The target is a TIGR02444 family protein from Legionella.

Target sequence: MINELTNPFWDYSLTLYAHEEVRQLCLDLQDSYNANVNIVLWCCWYAAEKGLVSQELLQQILMHNTPWHQHVTCQLRHARQWLKKNQSNELVEPYGQQILQLEITSEAFQQKQLYELSLAQKKTNHNHNKVEAARVNLECYFATLATKVSKHHWHLTTTILLSKME

Starting nanobody, numbered sequentially along the chain: QVQLVESGGALVQPGGSLRLSCAASGFTISSATVRWYRQAPGKEREWVAGMNNINAIISYEDSVKGRFTISRDDARNTVYLQMNSLKPEDTAVYYCNVYYRGEYWGQGTQVTVSS

Every structure and binding outcome here is a computed prediction, and none has been measured.

## Mutant 1: T33Y+G50L+N55V

Swap in T33Y+G50L+N55V and the nanobody ends up a far weaker predicted binder. The mutant has no reliable pose, so we can only look at what the original residues do. In the binder's CDR1, T33 rests against target T144 and hydrogen bonds to its backbone. In CDR2, G50 just grazes target A146, and N55 makes a backbone hydrogen bond to target Q70.

Tyrosine and leucine both add bulk where small residues face the target, so crowding is a reasonable guess. With three mutations at once, we can't say which is responsible. The starting design remains the incumbent.

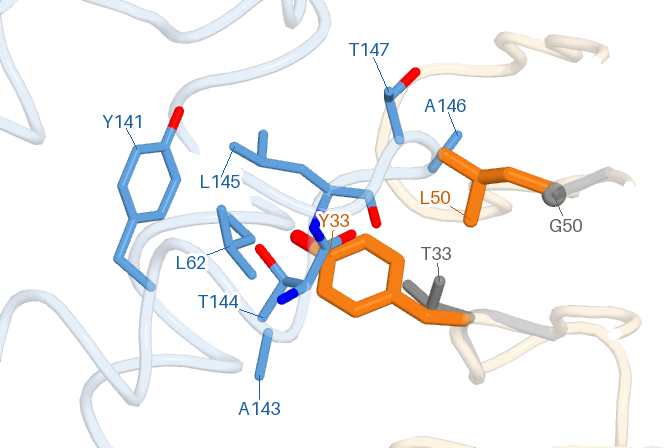
T33Y and G50L laid onto the starting pose near target A143 to T147, with old side chains gray, new ones orange and target residues blue. Here and below, any dashes link polar atoms that lie close in one sampled model; some don't hold up in repeat predictions, and the text doesn't count them.

## Mutant 2: S31T+N55Q+R101Y

The prediction for S31T+N55Q+R101Y is a large gain in affinity. In CDR1, T31 keeps the backbone hydrogen bond that serine makes to target Q59. In CDR2, the binder's new Q55 keeps the bond to target Q70 and adds one to the backbone of target N34, plausibly because glutamine reaches one carbon further than asparagine.

In CDR3, R101 lies against only target Q55, whereas Y101 spreads its ring across target Q55, E56 and Q59 on the face of a helix. Binder N52 also picks up contact with target A146. Any of these could contribute, so the credit belongs to the set. All three mutations go into the new incumbent.

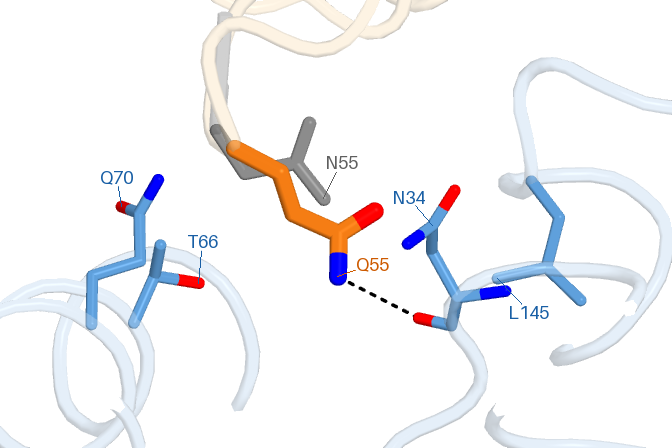
N55Q with target N34, T66, Q70 and L145.

## Mutant 3: R35W+G50F+S59T

The R35W+G50F+S59T mutant will presumably bind much more weakly than the incumbent. In the incumbent, R35 in CDR1 hydrogen bonds to the backbone of target F142, A143 and L145, where a helix gives way to a loop. In CDR2, G50 only brushes target A146, and S59 hydrogen bonds to target T147.

Arginine can donate hydrogen bonds to several backbone carbonyls at once, which tryptophan can't reproduce. Phenylalanine also needs much more room than glycine, while threonine at least keeps serine's hydroxyl. The model can't place this mutant with confidence, so these are suspicions only, and all three mutations are dropped.

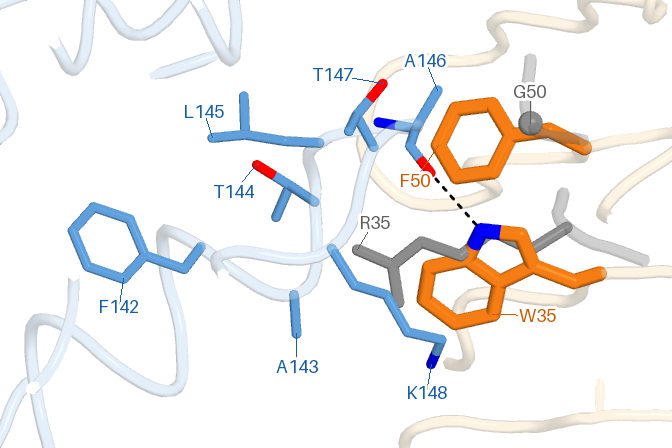
R35W and G50F beside target residues F142 to K148.

## Mutant 4: N52E+I57F+Y99F

With N52E+I57F+Y99F, the binder's modelled hold on the target is far weaker. In CDR2, N52 gives up its hydrogen bond to the backbone of target T144 and its contact with target A146, and the longer glutamate bonds to target N34 instead. F57 leans on that same N34, as isoleucine does.

In CDR3, removing the hydroxyl from Y99 costs the hydrogen bond to target Q55. The F99 ring touches target Q55, L58, L62 and T144 but leaves A143. Binder R35 loses its contacts with target F142 and A143, and binder I54 comes off target L62. There are small additions, from binder R35 to target A146 and binder Y101 to target Q59, but the pattern suggests a less favorable seating overall. No single mutation can be blamed, and the incumbent stays.

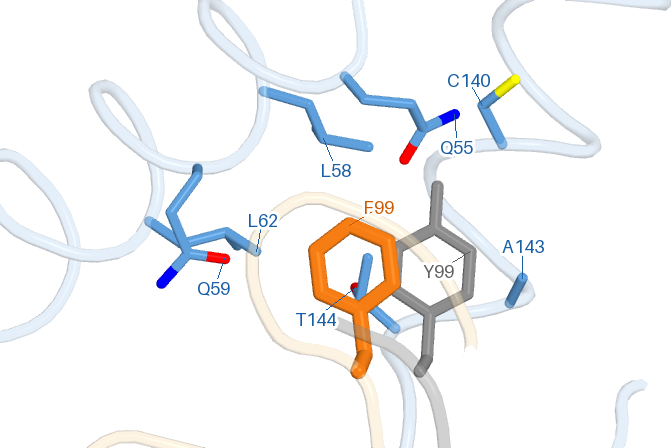
Y99F among target Q55, L58, Q59, L62, A143 and T144.

## Mutant 5: T33Y

Compared with the incumbent, T33Y alone is predicted to bind far worse. No dependable pose emerges. The binder's threonine both sits against target T144 and hydrogen bonds to its backbone. Tyrosine has a hydroxyl too, but carries it at the far end of a large ring, which probably can't fit so close to the target's main chain.

This mutation could be enough to account for mutant 1, although that doesn't clear the other two mutations there. T33 is retained.

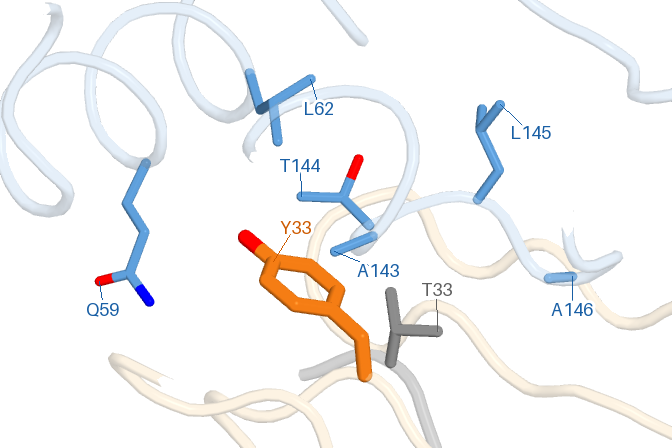
T33Y with target Q59, L62 and A143 to A146.

## Mutant 6: Y101W

Put in Y101W and the expected result is a much weaker binder. Locally, little changes: tryptophan covers target Q55, E56 and Q59, just as tyrosine does. The losses turn up elsewhere. Binder R35 no longer bonds to the backbone of target F142 or touches A143, and binder Q55 loses its bond to target N34.

The larger ring may nudge the whole nanobody out of position, though the contacts don't really explain a drop this big. Y101 stays in the incumbent.

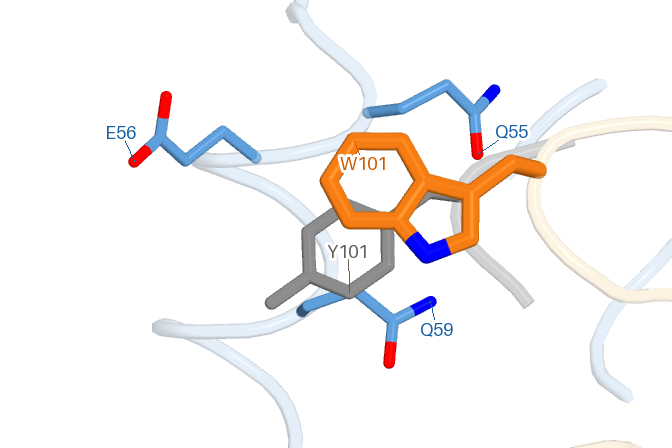
Y101W against target Q55, E56 and Q59.

## Mutant 7: Y99L

Y99L comes out as strongly affinity-reducing in the prediction. The binder's Y99 hydrogen bonds to target Q55 and lies against target L58, A143 and T144. Leucine keeps only the contact with A143.

Like the phenylalanine in mutant 4, leucine has no polar group. One reading is that a purely hydrophobic side chain is a poor match for this spot, next to the end of a target helix and the polar T144. The incumbent is unchanged.

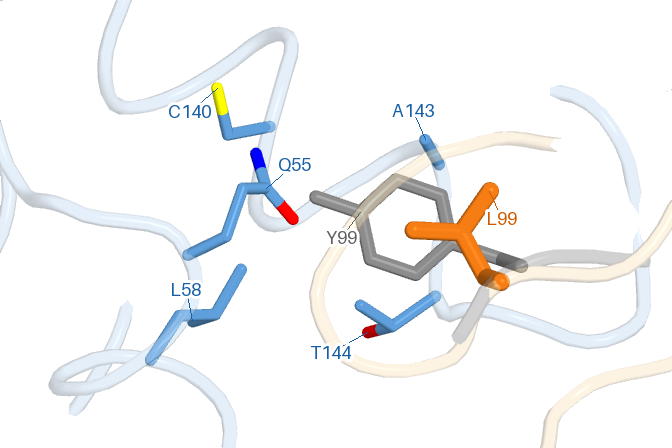
Y99L with target Q55, L58, C140, A143 and T144.

## Mutant 8: N52D

The N52D mutant is expected to bind more strongly than the incumbent. Aspartate keeps the contact with target A146 but loses asparagine's hydrogen bond to the backbone of target T144. That loss makes chemical sense, since a carboxylate can't donate a hydrogen bond as an amide does. Binder Q55 also loses its bond to target N34.

The contacts don't explain the improvement. They do suggest that neither hydrogen bond is essential, and that a short, charged side chain is acceptable here. D52 is carried forward.

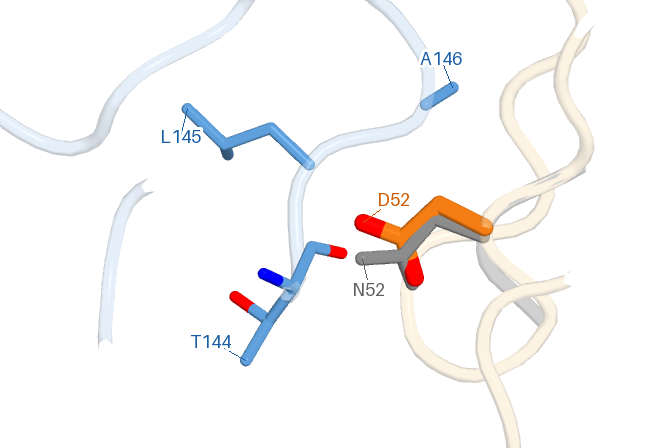
N52D beside target T144, L145 and A146.

## Mutant 9: D52M

In the D52M mutant, the binder's predicted grip on the target is weaker. Methionine actually touches more of the target, reaching T144 and L145 as well as A146. Binder Q55 gains contact with target T66, and binder Y99 with target Q55. However, binder Q55 loses its backbone hydrogen bond to target Q70.

The longer side chain may displace CDR2 from its preferred position, which would also fit the glutamate in mutant 4. More contact doesn't guarantee a better prediction, and the incumbent keeps D52.

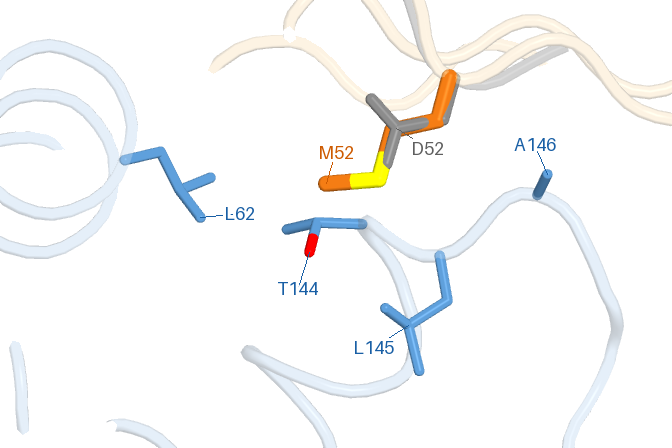
D52M with target L62, T144, L145 and A146.

## Mutant 10: G50M+I54K+I57Y

Set against the incumbent, G50M+I54K+I57Y is judged far worse in predicted binding. All three positions are in CDR2, and the mutant has no trustworthy pose. In the incumbent, I54 nestles against target L62, M63 and T66, a largely hydrophobic patch on a helix. I57 touches target N34, and G50 makes glancing contact with target A146.

Lysine would bring a charge to that patch, while methionine and tyrosine add bulk. This is another poor result with a larger residue at binder position 50, but again in company with other mutations. None is kept.

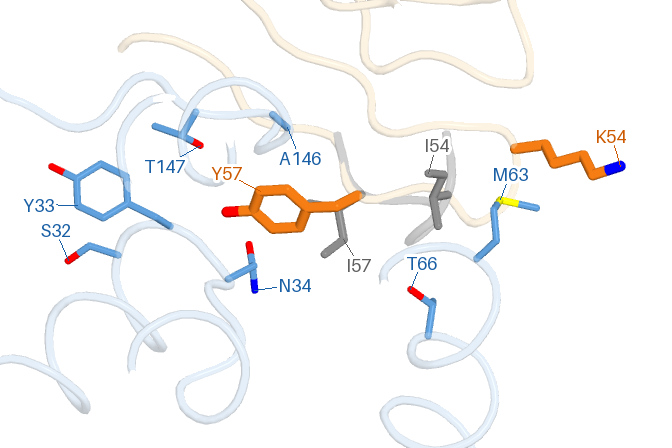
I54K and I57Y laid onto the incumbent's pose, near target N34, M63, T66, A146 and T147.

## Mutant 11: Y101R

Restore the original arginine with Y101R and the binder is predicted to perform about like the incumbent. Where tyrosine lies firmly on target Q55, E56 and Q59, arginine only skims them. Binder T31 gains a backbone hydrogen bond to target Q59, while binder R35 ends up near the like charge of target K148.

The tyrosine's extra contact therefore seems to matter little in this background. That hints that the gain in mutant 2 owes more to S31T or N55Q, though neither is tested alone. With no improvement, Y101 remains.

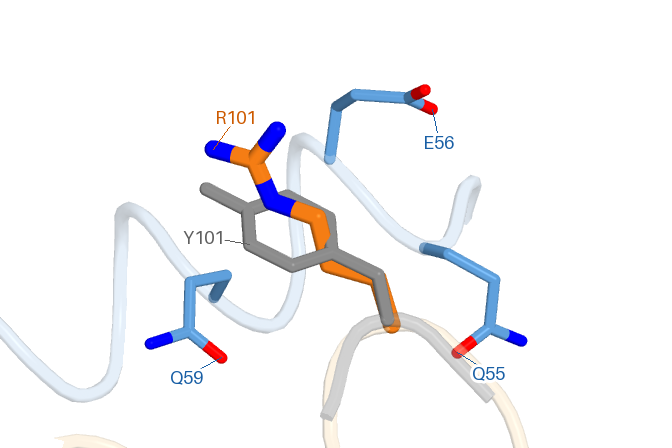
Y101R with target Q55, E56 and Q59.

## Mutant 12: Y99N

For Y99N, the computed verdict is improved affinity. Asparagine gives up tyrosine's hydrogen bond to target Q55 and its contact with target L58, but still touches target A143 and T144. Meanwhile, binder R35 gains hydrogen bonds to the backbone of target A146 and T147, and settles against target K148.

A small polar residue at 99 may let the arginine engage the target loop more fully. Shrinking the side chain can't be the whole story, because leucine does badly here. The common feature of tyrosine and asparagine is a polar group, and the bond to target Q55 is evidently dispensable. N99 joins the incumbent.

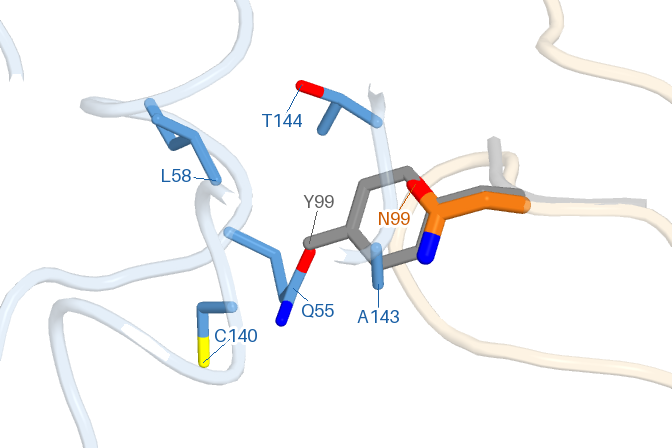
Y99N near target Q55, L58, C140, A143 and T144.

## Mutant 13: I54Q+Q55F+Y101S

I54Q+Q55F+Y101S will presumably show far weaker binding than the incumbent. The prediction doesn't settle on a credible pose. Binder I54 normally covers target L62, M63 and T66, binder Q55 makes a backbone hydrogen bond to target Q70, and binder Y101 lies across target Q55, E56 and Q59.

Glutamine puts a polar amide on the hydrophobic patch, phenylalanine replaces a flexible polar side chain with a rigid ring, and serine removes most of the surface at 101. Since mutant 11 tolerates lighter contact at 101, the CDR2 mutations look more suspect, but nothing isolates them. The incumbent stands.

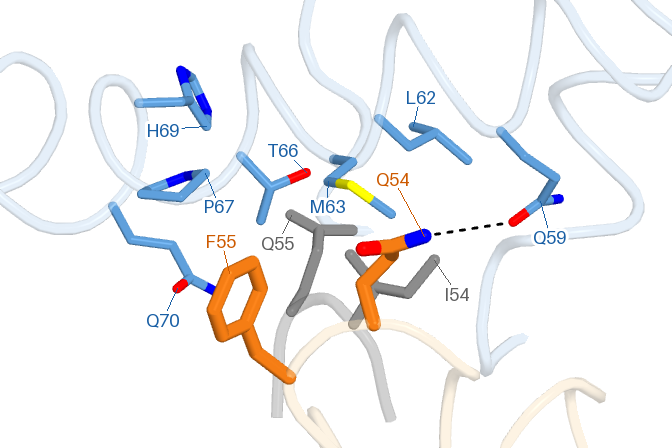
I54Q and Q55F with target Q59, L62, M63, T66 and Q70.

## Mutant 14: R35V

With R35V, the computed hold on the target is much weaker. In the incumbent, R35 hydrogen bonds to the backbone of target F142, L145, A146 and T147, and lies against A143 and K148. Valine manages only a faint touch on target A146, and the binder's framework residue W47 loses its packing against A146 too.

A short hydrocarbon side chain has neither the reach nor the donors to replace that network. This single mutation is good evidence that the arginine anchors the modelled interface, and it fits the result of mutant 3. R35 stays.

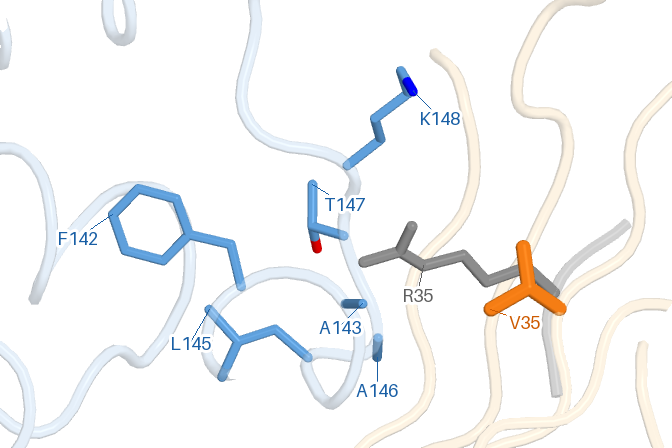
R35V beside target F142, A143 and L145 to K148.

## Mutant 15: I54D

Weighed against the incumbent, I54D is predicted to bind far worse. The model again finds no convincing pose. The binder's isoleucine offers a branched hydrocarbon surface to target L62, M63 and T66. Aspartate would remove much of that surface and place a charge where it is costly to strip away water.

This mutation stands alone, and it agrees with the lysine and glutamine in mutants 10 and 13. Position 54 appears to need a hydrophobic side chain, so I54 is kept.

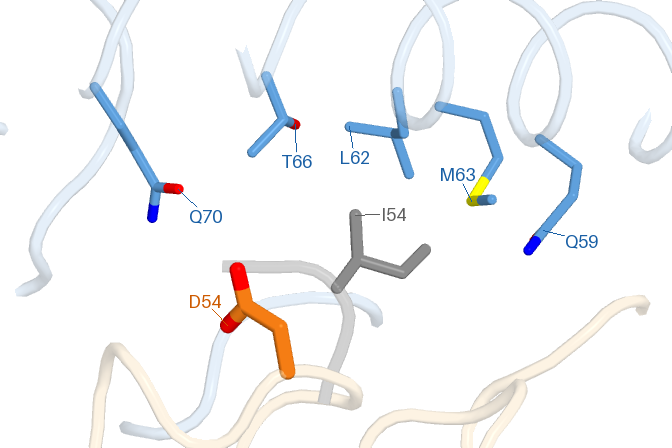
I54D laid onto the incumbent's pose, with target Q59, L62, M63, T66 and Q70.

## What the predictions favor

The best design overall is mutant 12, which carries S31T+N52D+N55Q+Y99N+R101Y and is predicted to bind far better than the start, with a confidently modelled interface.

Final sequence: QVQLVESGGALVQPGGSLRLSCAASGFTISTATVRWYRQAPGKEREWVAGMDNIQAIISYEDSVKGRFTISRDDARNTVYLQMNSLKPEDTAVYYCNVNYYGEYWGQGTQVTVSS

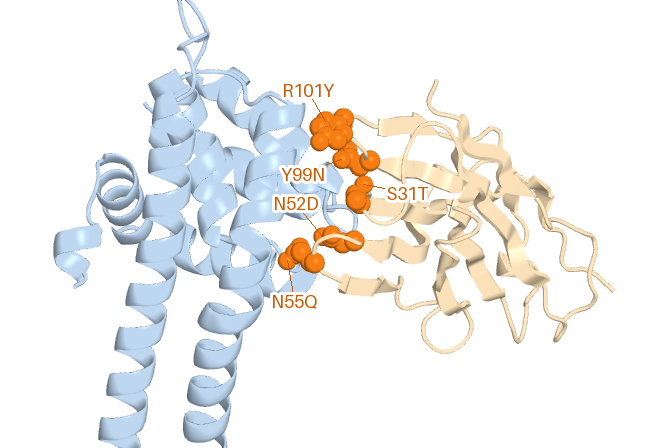
The whole final complex, with the target pale blue, the binder pale orange and the side chains that differ from the start as orange spheres.

The predictions favor a binder that grips the target's backbone from F142 to T147. That calls for a long hydrogen bond donor, arginine, at binder position 35, and a compact threonine at 33 against target T144. Binder S59 and W47 add hydrogen bonds to the same loop. Framework Y37 rests on target K148 and framework E44 forms a salt bridge with target K151, although these framework residues are never varied.

The other anchor is a hydrophobic residue at binder position 54, here isoleucine, on target L62, M63 and T66. Around these anchors, the predictions favor short polar side chains, with aspartate at binder position 52 and asparagine at 99. Binder T31 and Q55 arrive together in a favorable set, and position 101 accepts either tyrosine or arginine.

On the binder, avoid replacing R35, putting a charged or polar residue at 54, or using tyrosine at 33, tryptophan at 101, long side chains at 52 or purely hydrophobic ones at 99. Glycine is the cautious choice at 50, since every mutant that enlarges it fares badly, though always alongside other mutations.